# Mutating a minibinder against the DNA-binding protein HU

The binder covered a surface of HU, a DNA-binding protein from Mycoplasmatota, made mostly of β-strands and their adjoining loops. Exposed hydrophobic side chains lay there among small polar residues, charged residues and accessible backbone.

Target sequence: MNKRELIVAASENTGKPQVLIEEVFDEIQRLIIEELVKKNTVSISGFGTFWVIEKPESQRINYFTKEKIVVAAKTEPKFRFSNVFKAQVNRY

Starting binder sequence: SKKEYIKFLIKELQKMMNYLINTPNPSKKVKKKFKKTSEKLIEISDDQDPLDIAAALLGSVKEDAEERGPEYSKELYKIVEEALAKIN

Co-folded model of the target and the binder:
């Protein structure tokens, strides 16, 4: 199931227009990304937590050539499912 | 307000997580402050969201400690394991 199929199913189950559901979903996703760009955390109760790990610029040495390689600074986005989410996936 | 203090503690914890993950030989003071800050956040949180954030940040430090091995990270691993146990 992809994003389009999720929107269609959500529209059918809620009676809300697909265009509305897509617009709100895209805005929520944009807000999550914007918070992570700011180096903030986002927690969605019952779903999961988004955060970032910041990796500074570093150097590595190629063992064979003895050349120094500069590894650029980067921000790594991370996600963890909540315990509630995990429990619901295992429900019967 | 309590909500603003929780946000402050989360920011401090995330800063210390990044320091600990990126520093080969982290200072004893920062390890101690990381322990105290995580315990305080867990103690004062009334909602699940701050606890989920604490678990995520602690989990990142734990994962890094496991990758480095016990000789490098034994104290941090213990700090994280004890704090995570308080969340469950």
């Amino acid at each position: 199931m992809n994003k389009r199929e999720l929107i269609v199913a959500a529209s059918e189950n809620t009676g809300k227009p697909q265009v509305l559901i897509e617009e709100v979903f895209d805005e929520i996703q944009r807000l999550i990304i914007e918070e992570l760009v700011k180096k903030n955390t986002v927690s969605i109760s019952g779903f999961g937590t988004f955060w970032v790990i910041e990796k500074p610029e570093s150097q590595r040495i190629n063992y064979f050539t003895k050349e120094k390689i500069v590894v650029a600074a980067k921000t790594e986005p991370k996600f963890r499912f909540s315990n509630v989410f995990k429990a619901q996936v295992n429900r019967y | 307000s309590k909500k603003e203090y929780i946000k402050f503690l989360i920011k401090e914890l995330q800063k210390m997580m990044n320091y600990l993950i990126n520093t080969p030989n982290p200072s004893k003071k920062v390890k101690k402050k990381f322990k105290k800050t995580s315990e305080k956040l867990i103690e004062i949180s009334d909602d699940q969201d701050p606890l989920d954030i604490a678990a995520a940040l602690l989990g990142s430090v734990k994962e890094d400690a496991e990758e480095r091995g016990p000789e490098y990270s034994k104290e941090l691993y213990k700090i994280v394991e004890e704090a995570l146990a308080k969340i469950n």

All structures were modeled, so every effect on binding is a prediction rather than a measurement. The 88-residue binder met the target through its first and third helices. Each variant was made from the running best, initially the starting design, and compared with it.

## Asparagine 22 to methionine, alanine 56 to proline

When these mutations were introduced, predicted binding declined sharply. In helix 1, Asn22 had hydrogen-bonded to the backbone of target Glu54, while Ala56 in helix 3 had rested against target Thr49 and Trp51. The variant had no reliable placement. Methionine lacks asparagine's amide and proline disrupts helices, so either could have been responsible.

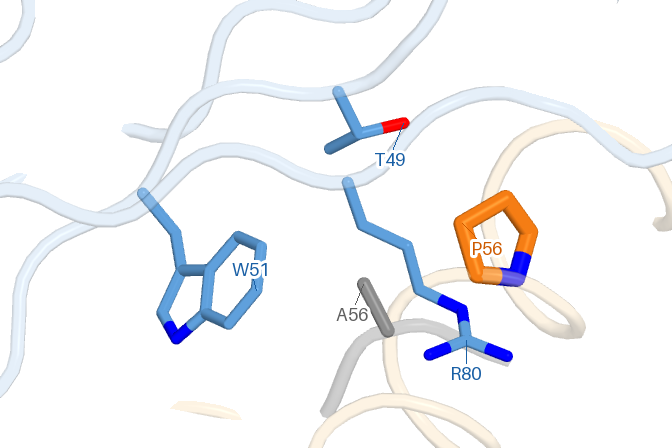
Alanine 56 to proline near target Thr49, Trp51 and Arg80, with the old side chain gray, the new one orange and target residues blue. Only one of the repeated predictions is pictured each time, with dashes for its possible hydrogen bonds; some don't hold up in repeat predictions, and the text doesn't count them.

## Isoleucine 87 to leucine

In silico, the Leu87 variant's affinity was on par with the running best, which was retained. Neither side chain at this helix 4 position kept steady contact with the target.

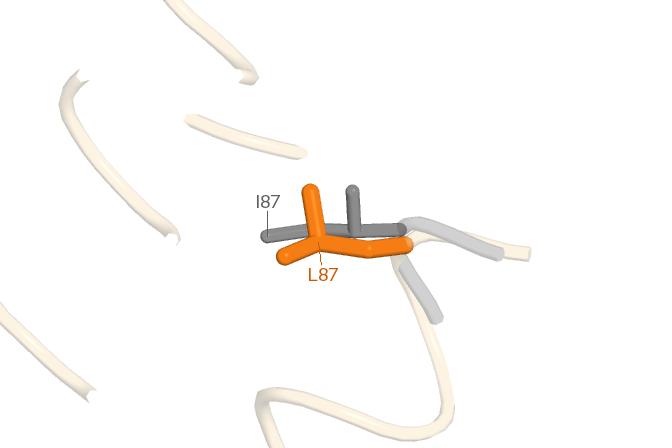
Isoleucine 87 to leucine, with no target residue close enough to draw.

## Aspartate 49 to leucine

Leucine at 49 gave a much looser predicted binder. From helix 3, Asp49 had hydrogen-bonded to target Ser43 and the backbone of target Ser45. Leucine cannot accept hydrogen bonds, which probably explains why the variant could not be placed with confidence.

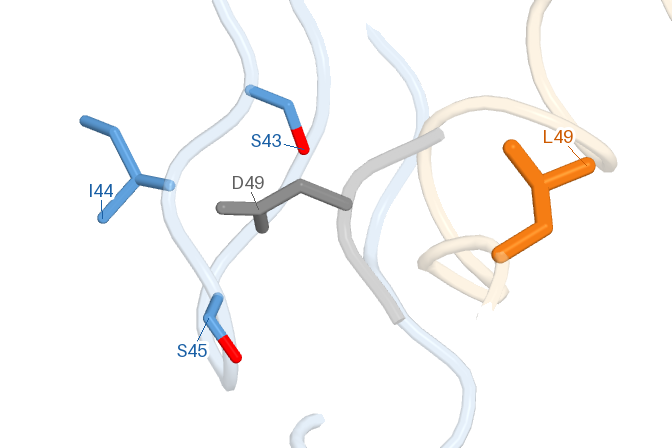
Aspartate 49 to leucine, laid onto the earlier pose, beside target Ser43, Ile44 and Ser45.

## Lysine 11 to asparagine, asparagine 18 to alanine

For this pair, the computed consequence was a loss of affinity, and the docking became uncertain. In helix 1, Lys11 had only grazed target Asn40, whereas Asn18 had hydrogen-bonded to both backbone and side chain of target Glu54. Losing that amide was the likelier cause, though the mutations were not separated.

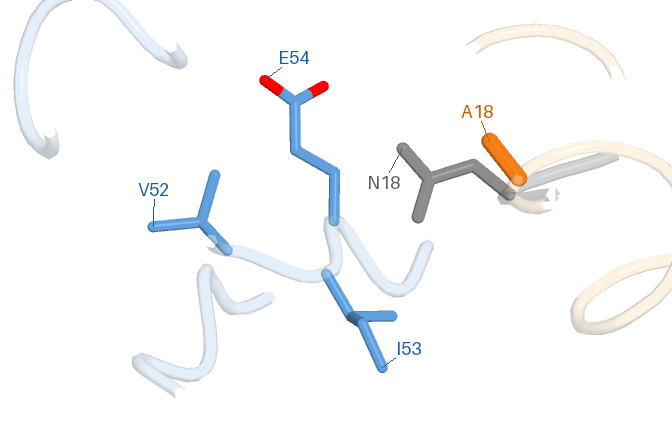
Asparagine 18 to alanine beside target Val52, Ile53 and Glu54.

## Glutamine 14 to methionine, aspartate 52 to leucine

The Met14 and Leu52 variant was predicted to be less able to bind. Gln14 in helix 1 had hydrogen-bonded to the backbone of target Lys39 and Val52, and Asp52 in helix 3 had brushed target Ser43, Thr49 and Ser82. Both replacements put hydrophobic groups beside polar partners, and no convincing complex emerged.

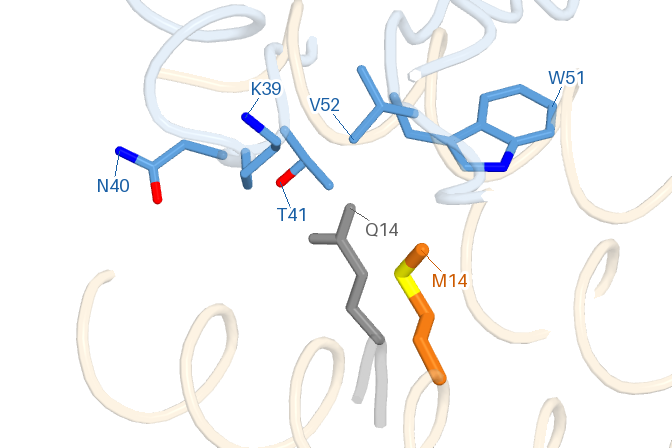
Glutamine 14 to methionine, laid onto the earlier pose, near target Lys39, Trp51 and Val52.

## Lysine 11 to arginine, asparagine 22 to histidine

These mutations were unfavorable for modeled binding and left the binder's position unresolved. Arginine preserved the charge near target Asn40. Histidine's bulkier ring may have failed to reproduce Asn22's bond to the backbone of target Glu54, although neither change was tested alone.

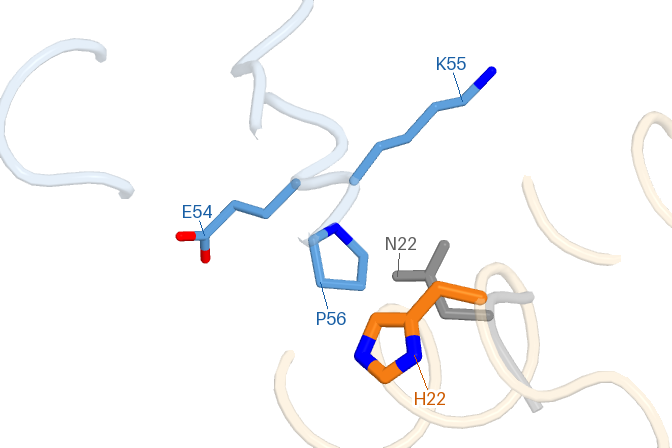
Asparagine 22 to histidine beside target Glu54, Lys55 and Pro56.

## Isoleucine 21 to proline, aspartate 49 to asparagine

When Pro21 and Asn49 entered the running best, predicted binding declined, with no dependable pose. Ile21 had lain against target Ile53, and proline could have distorted helix 1. Asparagine kept Asp49's shape but removed its charge beside target Ser43 and Ser45. Either might have mattered.

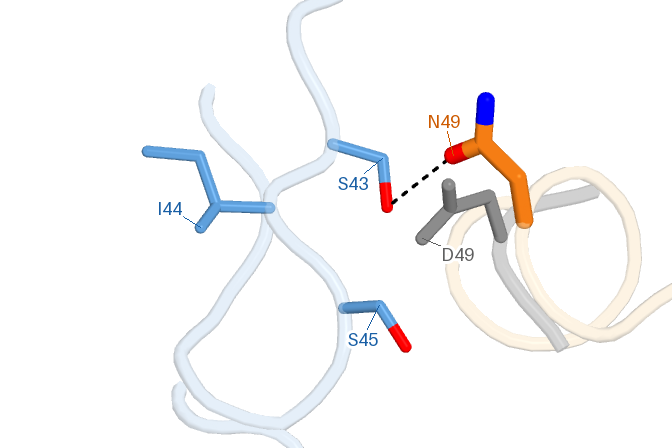
Aspartate 49 to asparagine beside target Ser43, Ile44 and Ser45.

## Asparagine 22 to lysine

In silico, the Lys22 variant's affinity fell, and its placement was doubtful. Asn22 had bonded to the backbone of target Glu54 and nestled against target Pro56. This single mutation suggested that a short amide fitted there better than a long, charged chain.

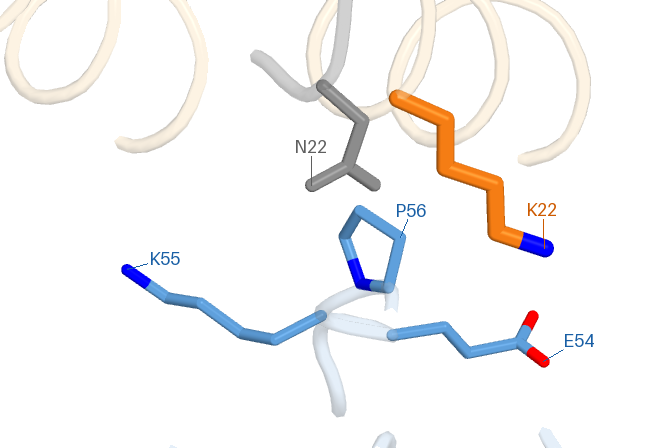
Asparagine 22 to lysine beside target Glu54, Lys55 and Pro56.

## Glutamine 14 to tryptophan, leucine 57 to tryptophan

The double tryptophan variant was a looser predicted binder, without a trustworthy pose. It replaced Gln14's backbone-binding amide and enlarged Leu57, which had leaned on target Trp51 from helix 3. Lost hydrogen bonds or crowding were plausible, but neither position could be singled out.

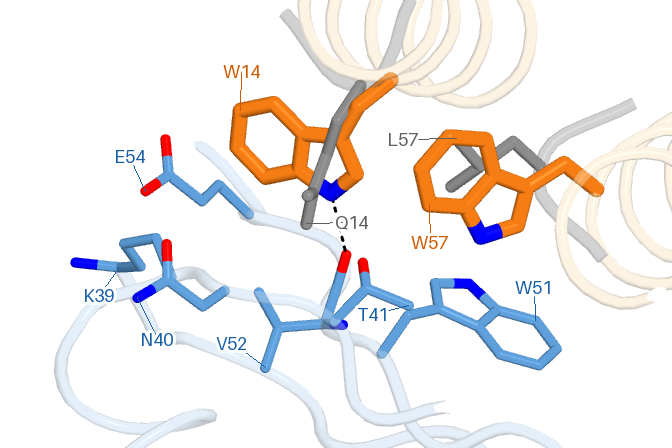
Glutamine 14 and leucine 57 to tryptophan, near target Lys39, Thr41, Trp51 and Val52.

## Asparagine 18 to phenylalanine

Phenylalanine at 18 brought a computed loss of affinity and an uncertain complex. Its ring could not replace Asn18's hydrogen bonds to target Glu54. Together with the earlier alanine variant, this pointed to a need for polarity here.

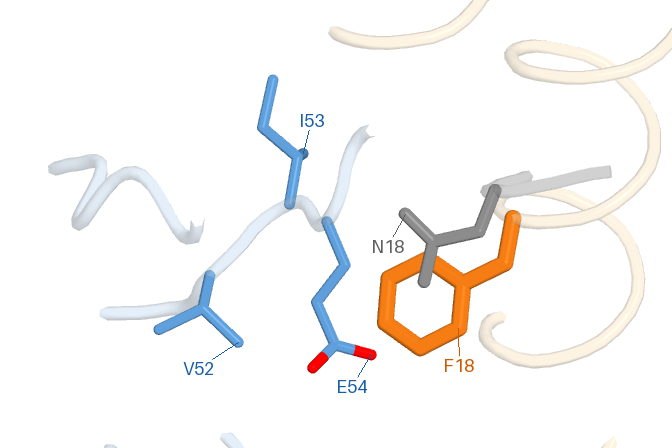
Asparagine 18 to phenylalanine beside target Val52, Ile53 and Glu54.

## Aspartate 49 to valine, isoleucine 53 to serine

This pair was expected to leave the binder less able to bind, and no clear docking was found. Valine removed the carboxylate that had engaged target Ser43 and Ser45. Serine shortened binder Ile53, which had covered target Thr41 and Ser43. Both changes could have weakened helix 3's hold.

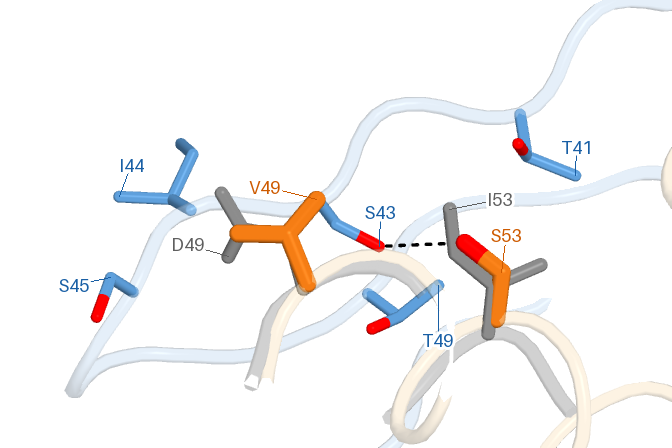
Aspartate 49 to valine and isoleucine 53 to serine, near target Thr41, Ser43 and Ser45.

## Glutamine 14 to arginine, glutamate 63 to aspartate

Arg14 with Asp63 was unfavorable in the prediction, again leaving the placement unsettled. Glu63 in helix 3 had no persistent target contact, so suspicion fell on losing Gln14's bonds to the target backbone. However, every mutation at 14 had come with another.

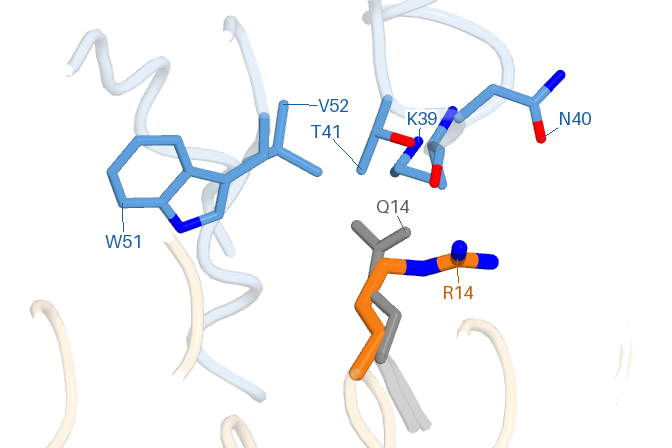
Glutamine 14 to arginine near target Lys39, Asn40 and Val52.

## Leucine 57 to tyrosine

When Tyr57 was introduced, predicted binding improved, and this variant became the running best. Tyrosine kept leucine's contact with target Trp51 while also packing against and hydrogen-bonding to target Thr41. Its hydroxyl-tipped ring apparently suited these neighboring aromatic and polar residues. Elsewhere, binder Glu63 gained a salt bridge to target Lys78, and binder Ile21 lost contact with target Ile53.

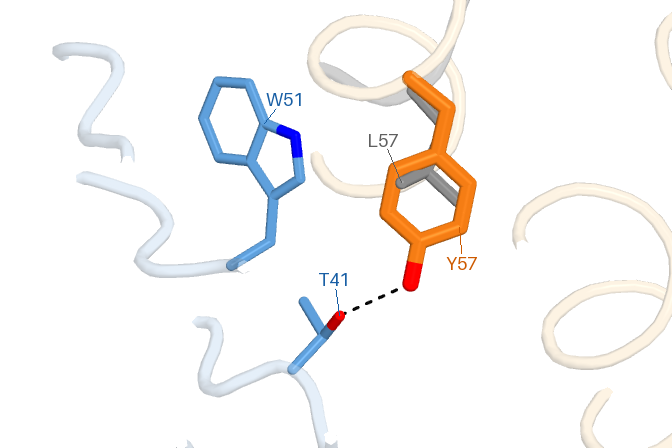
Leucine 57 to tyrosine beside target Thr41 and Trp51.

## Leucine 58 to alanine, glycine 59 to serine

In silico, this variant's affinity improved, and both helix 3 mutations were carried forward. Position 58 made no steady target contact before or after. Ser59, unlike glycine, just reached target Trp51 and Arg80, while binder Ala55 lost its packing against that arginine. These contacts hardly explained the gain, though replacing flexible glycine may have steadied the helix.

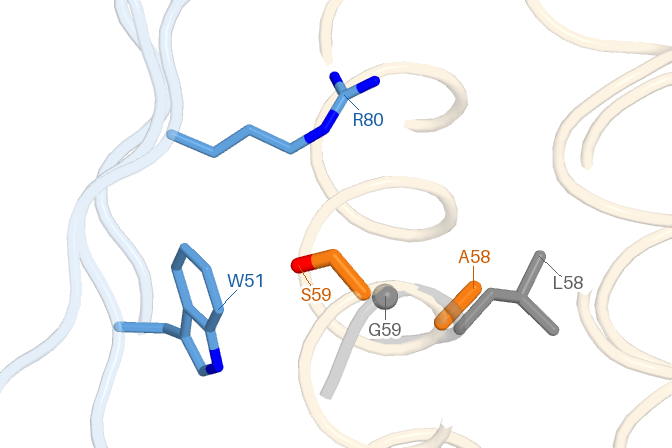
Glycine 59 to serine and leucine 58 to alanine, near target Trp51 and Arg80.

## Alanine 54 to valine, lysine 74 to proline

Val54 with Pro74 gave a tighter predicted binder, which became the running best. Neither position, in helices 3 and 4 respectively, held a steady target contact before or after. The interface offered no explanation, and an effect on the binder's own fold remained conjecture.

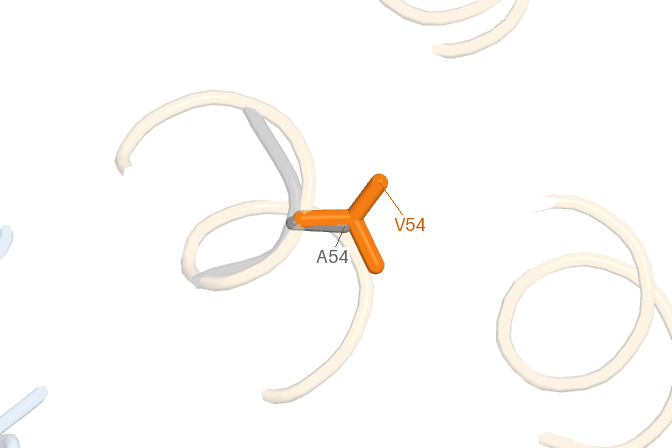
Alanine 54 to valine, with no target residue close enough to draw.

## Aspartate 52 to glycine

Glycine at 52 brought a computed loss of affinity. Asp52 had lightly touched target Ser43, Thr49 and Ser82, whereas glycine only skimmed Thr49. Since the earlier variant containing Leu52 also declined, this marginal polar contact may have been useful. Glycine could also have loosened helix 3.

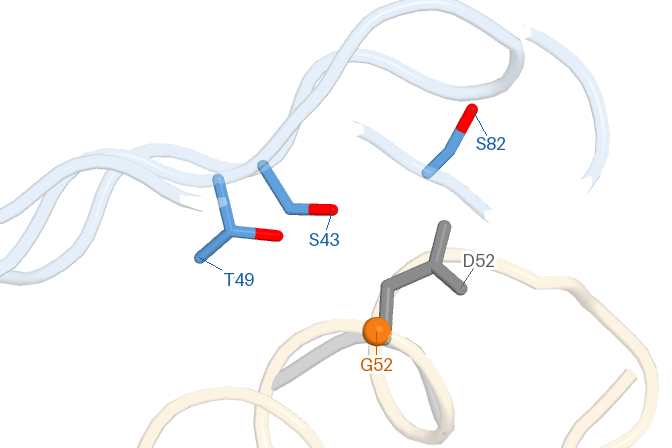
Aspartate 52 to glycine near target Ser43, Thr49 and Ser82.

## Lysine 11 to phenylalanine, glutamate 63 to proline

This pair was predicted to leave the binder far less able to bind, with no credible pose. By then, Lys11 had acquired a hydrogen bond to target Asn40, and Glu63 paired with target Lys78. Neither replacement could supply those interactions, and proline may also have bent helix 3.

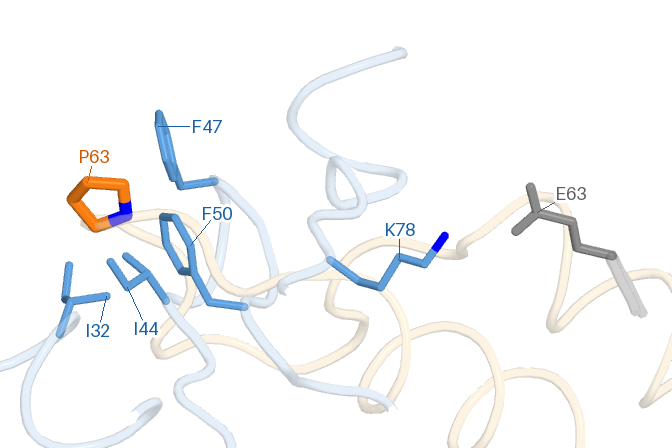
Glutamate 63 to proline, laid onto the earlier pose, with target Ile44, Phe47, Phe50 and Lys78.

## Tyrosine 57 to histidine

Histidine at 57 was strongly unfavorable for modeled binding. It still packed against target Trp51 but lost both the hydrogen bond and the packing with target Thr41. A ring alone was apparently insufficient without tyrosine's reach.

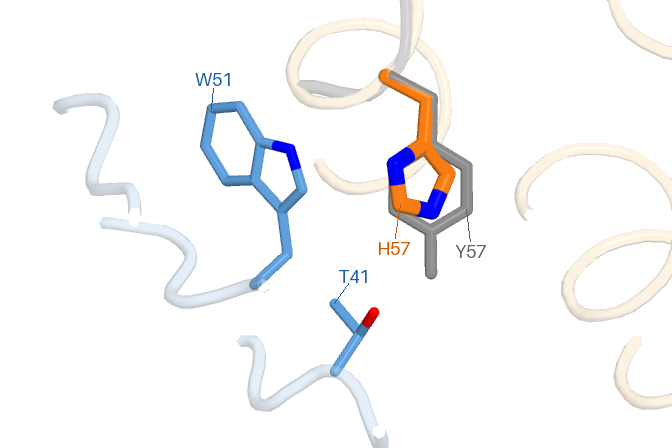
Tyrosine 57 to histidine beside target Thr41 and Trp51.

## The resulting design

The overall best carried Val54, Tyr57, Ala58, Ser59 and Pro74. It was predicted to bind far better than the starting design, with a confidently modeled interface in which binder Ala55 again packed against target Arg80.

Final binder sequence: SKKEYIKFLIKELQKMMNYLINTPNPSKKVKKKFKKTSEKLIEISDDQDPLDIVAAYASSVKEDAEERGPEYSPELYKIVEEALAKIN

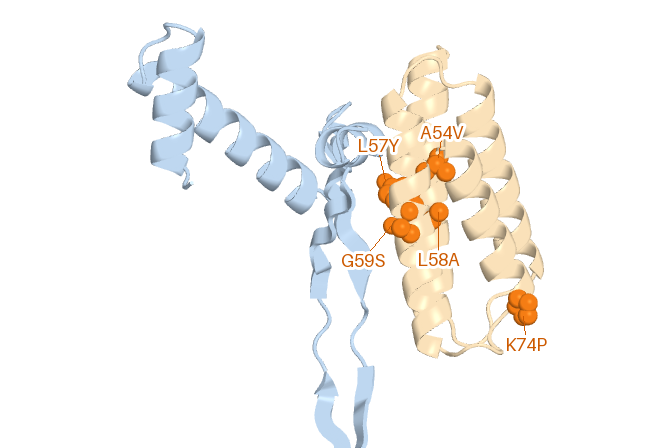
The final complex, with the target pale blue, the binder pale orange and side chains differing from the start as orange spheres.

## What this target wants from a binder

The predictions favored surrounding target Trp51 with binder Met17, Ala56, Tyr57 and a hydrogen-bonding Ser60. Tyrosine at 57, which also reached target Thr41, was the only gain traced to a single mutation. Binder Ile53 supplied further packing on target Thr41 and Ser43.

Around that center, the models favored amides at binder positions 14, 18 and 22 for the backbone of target Lys39 and Glu54, and aspartate at 49 for target Ser43 and Ser45. Binder Lys11, Glu63 and Asn88 added polar links to target Asn40, Lys78 and Asn83, respectively, though their individual value was untested.

The predictions argued against hydrophobic replacements at 18 and 49, lysine at 22, glycine at 52 and histidine at 57. Variants with proline in the contacting helices also fared poorly, although each carried a second mutation.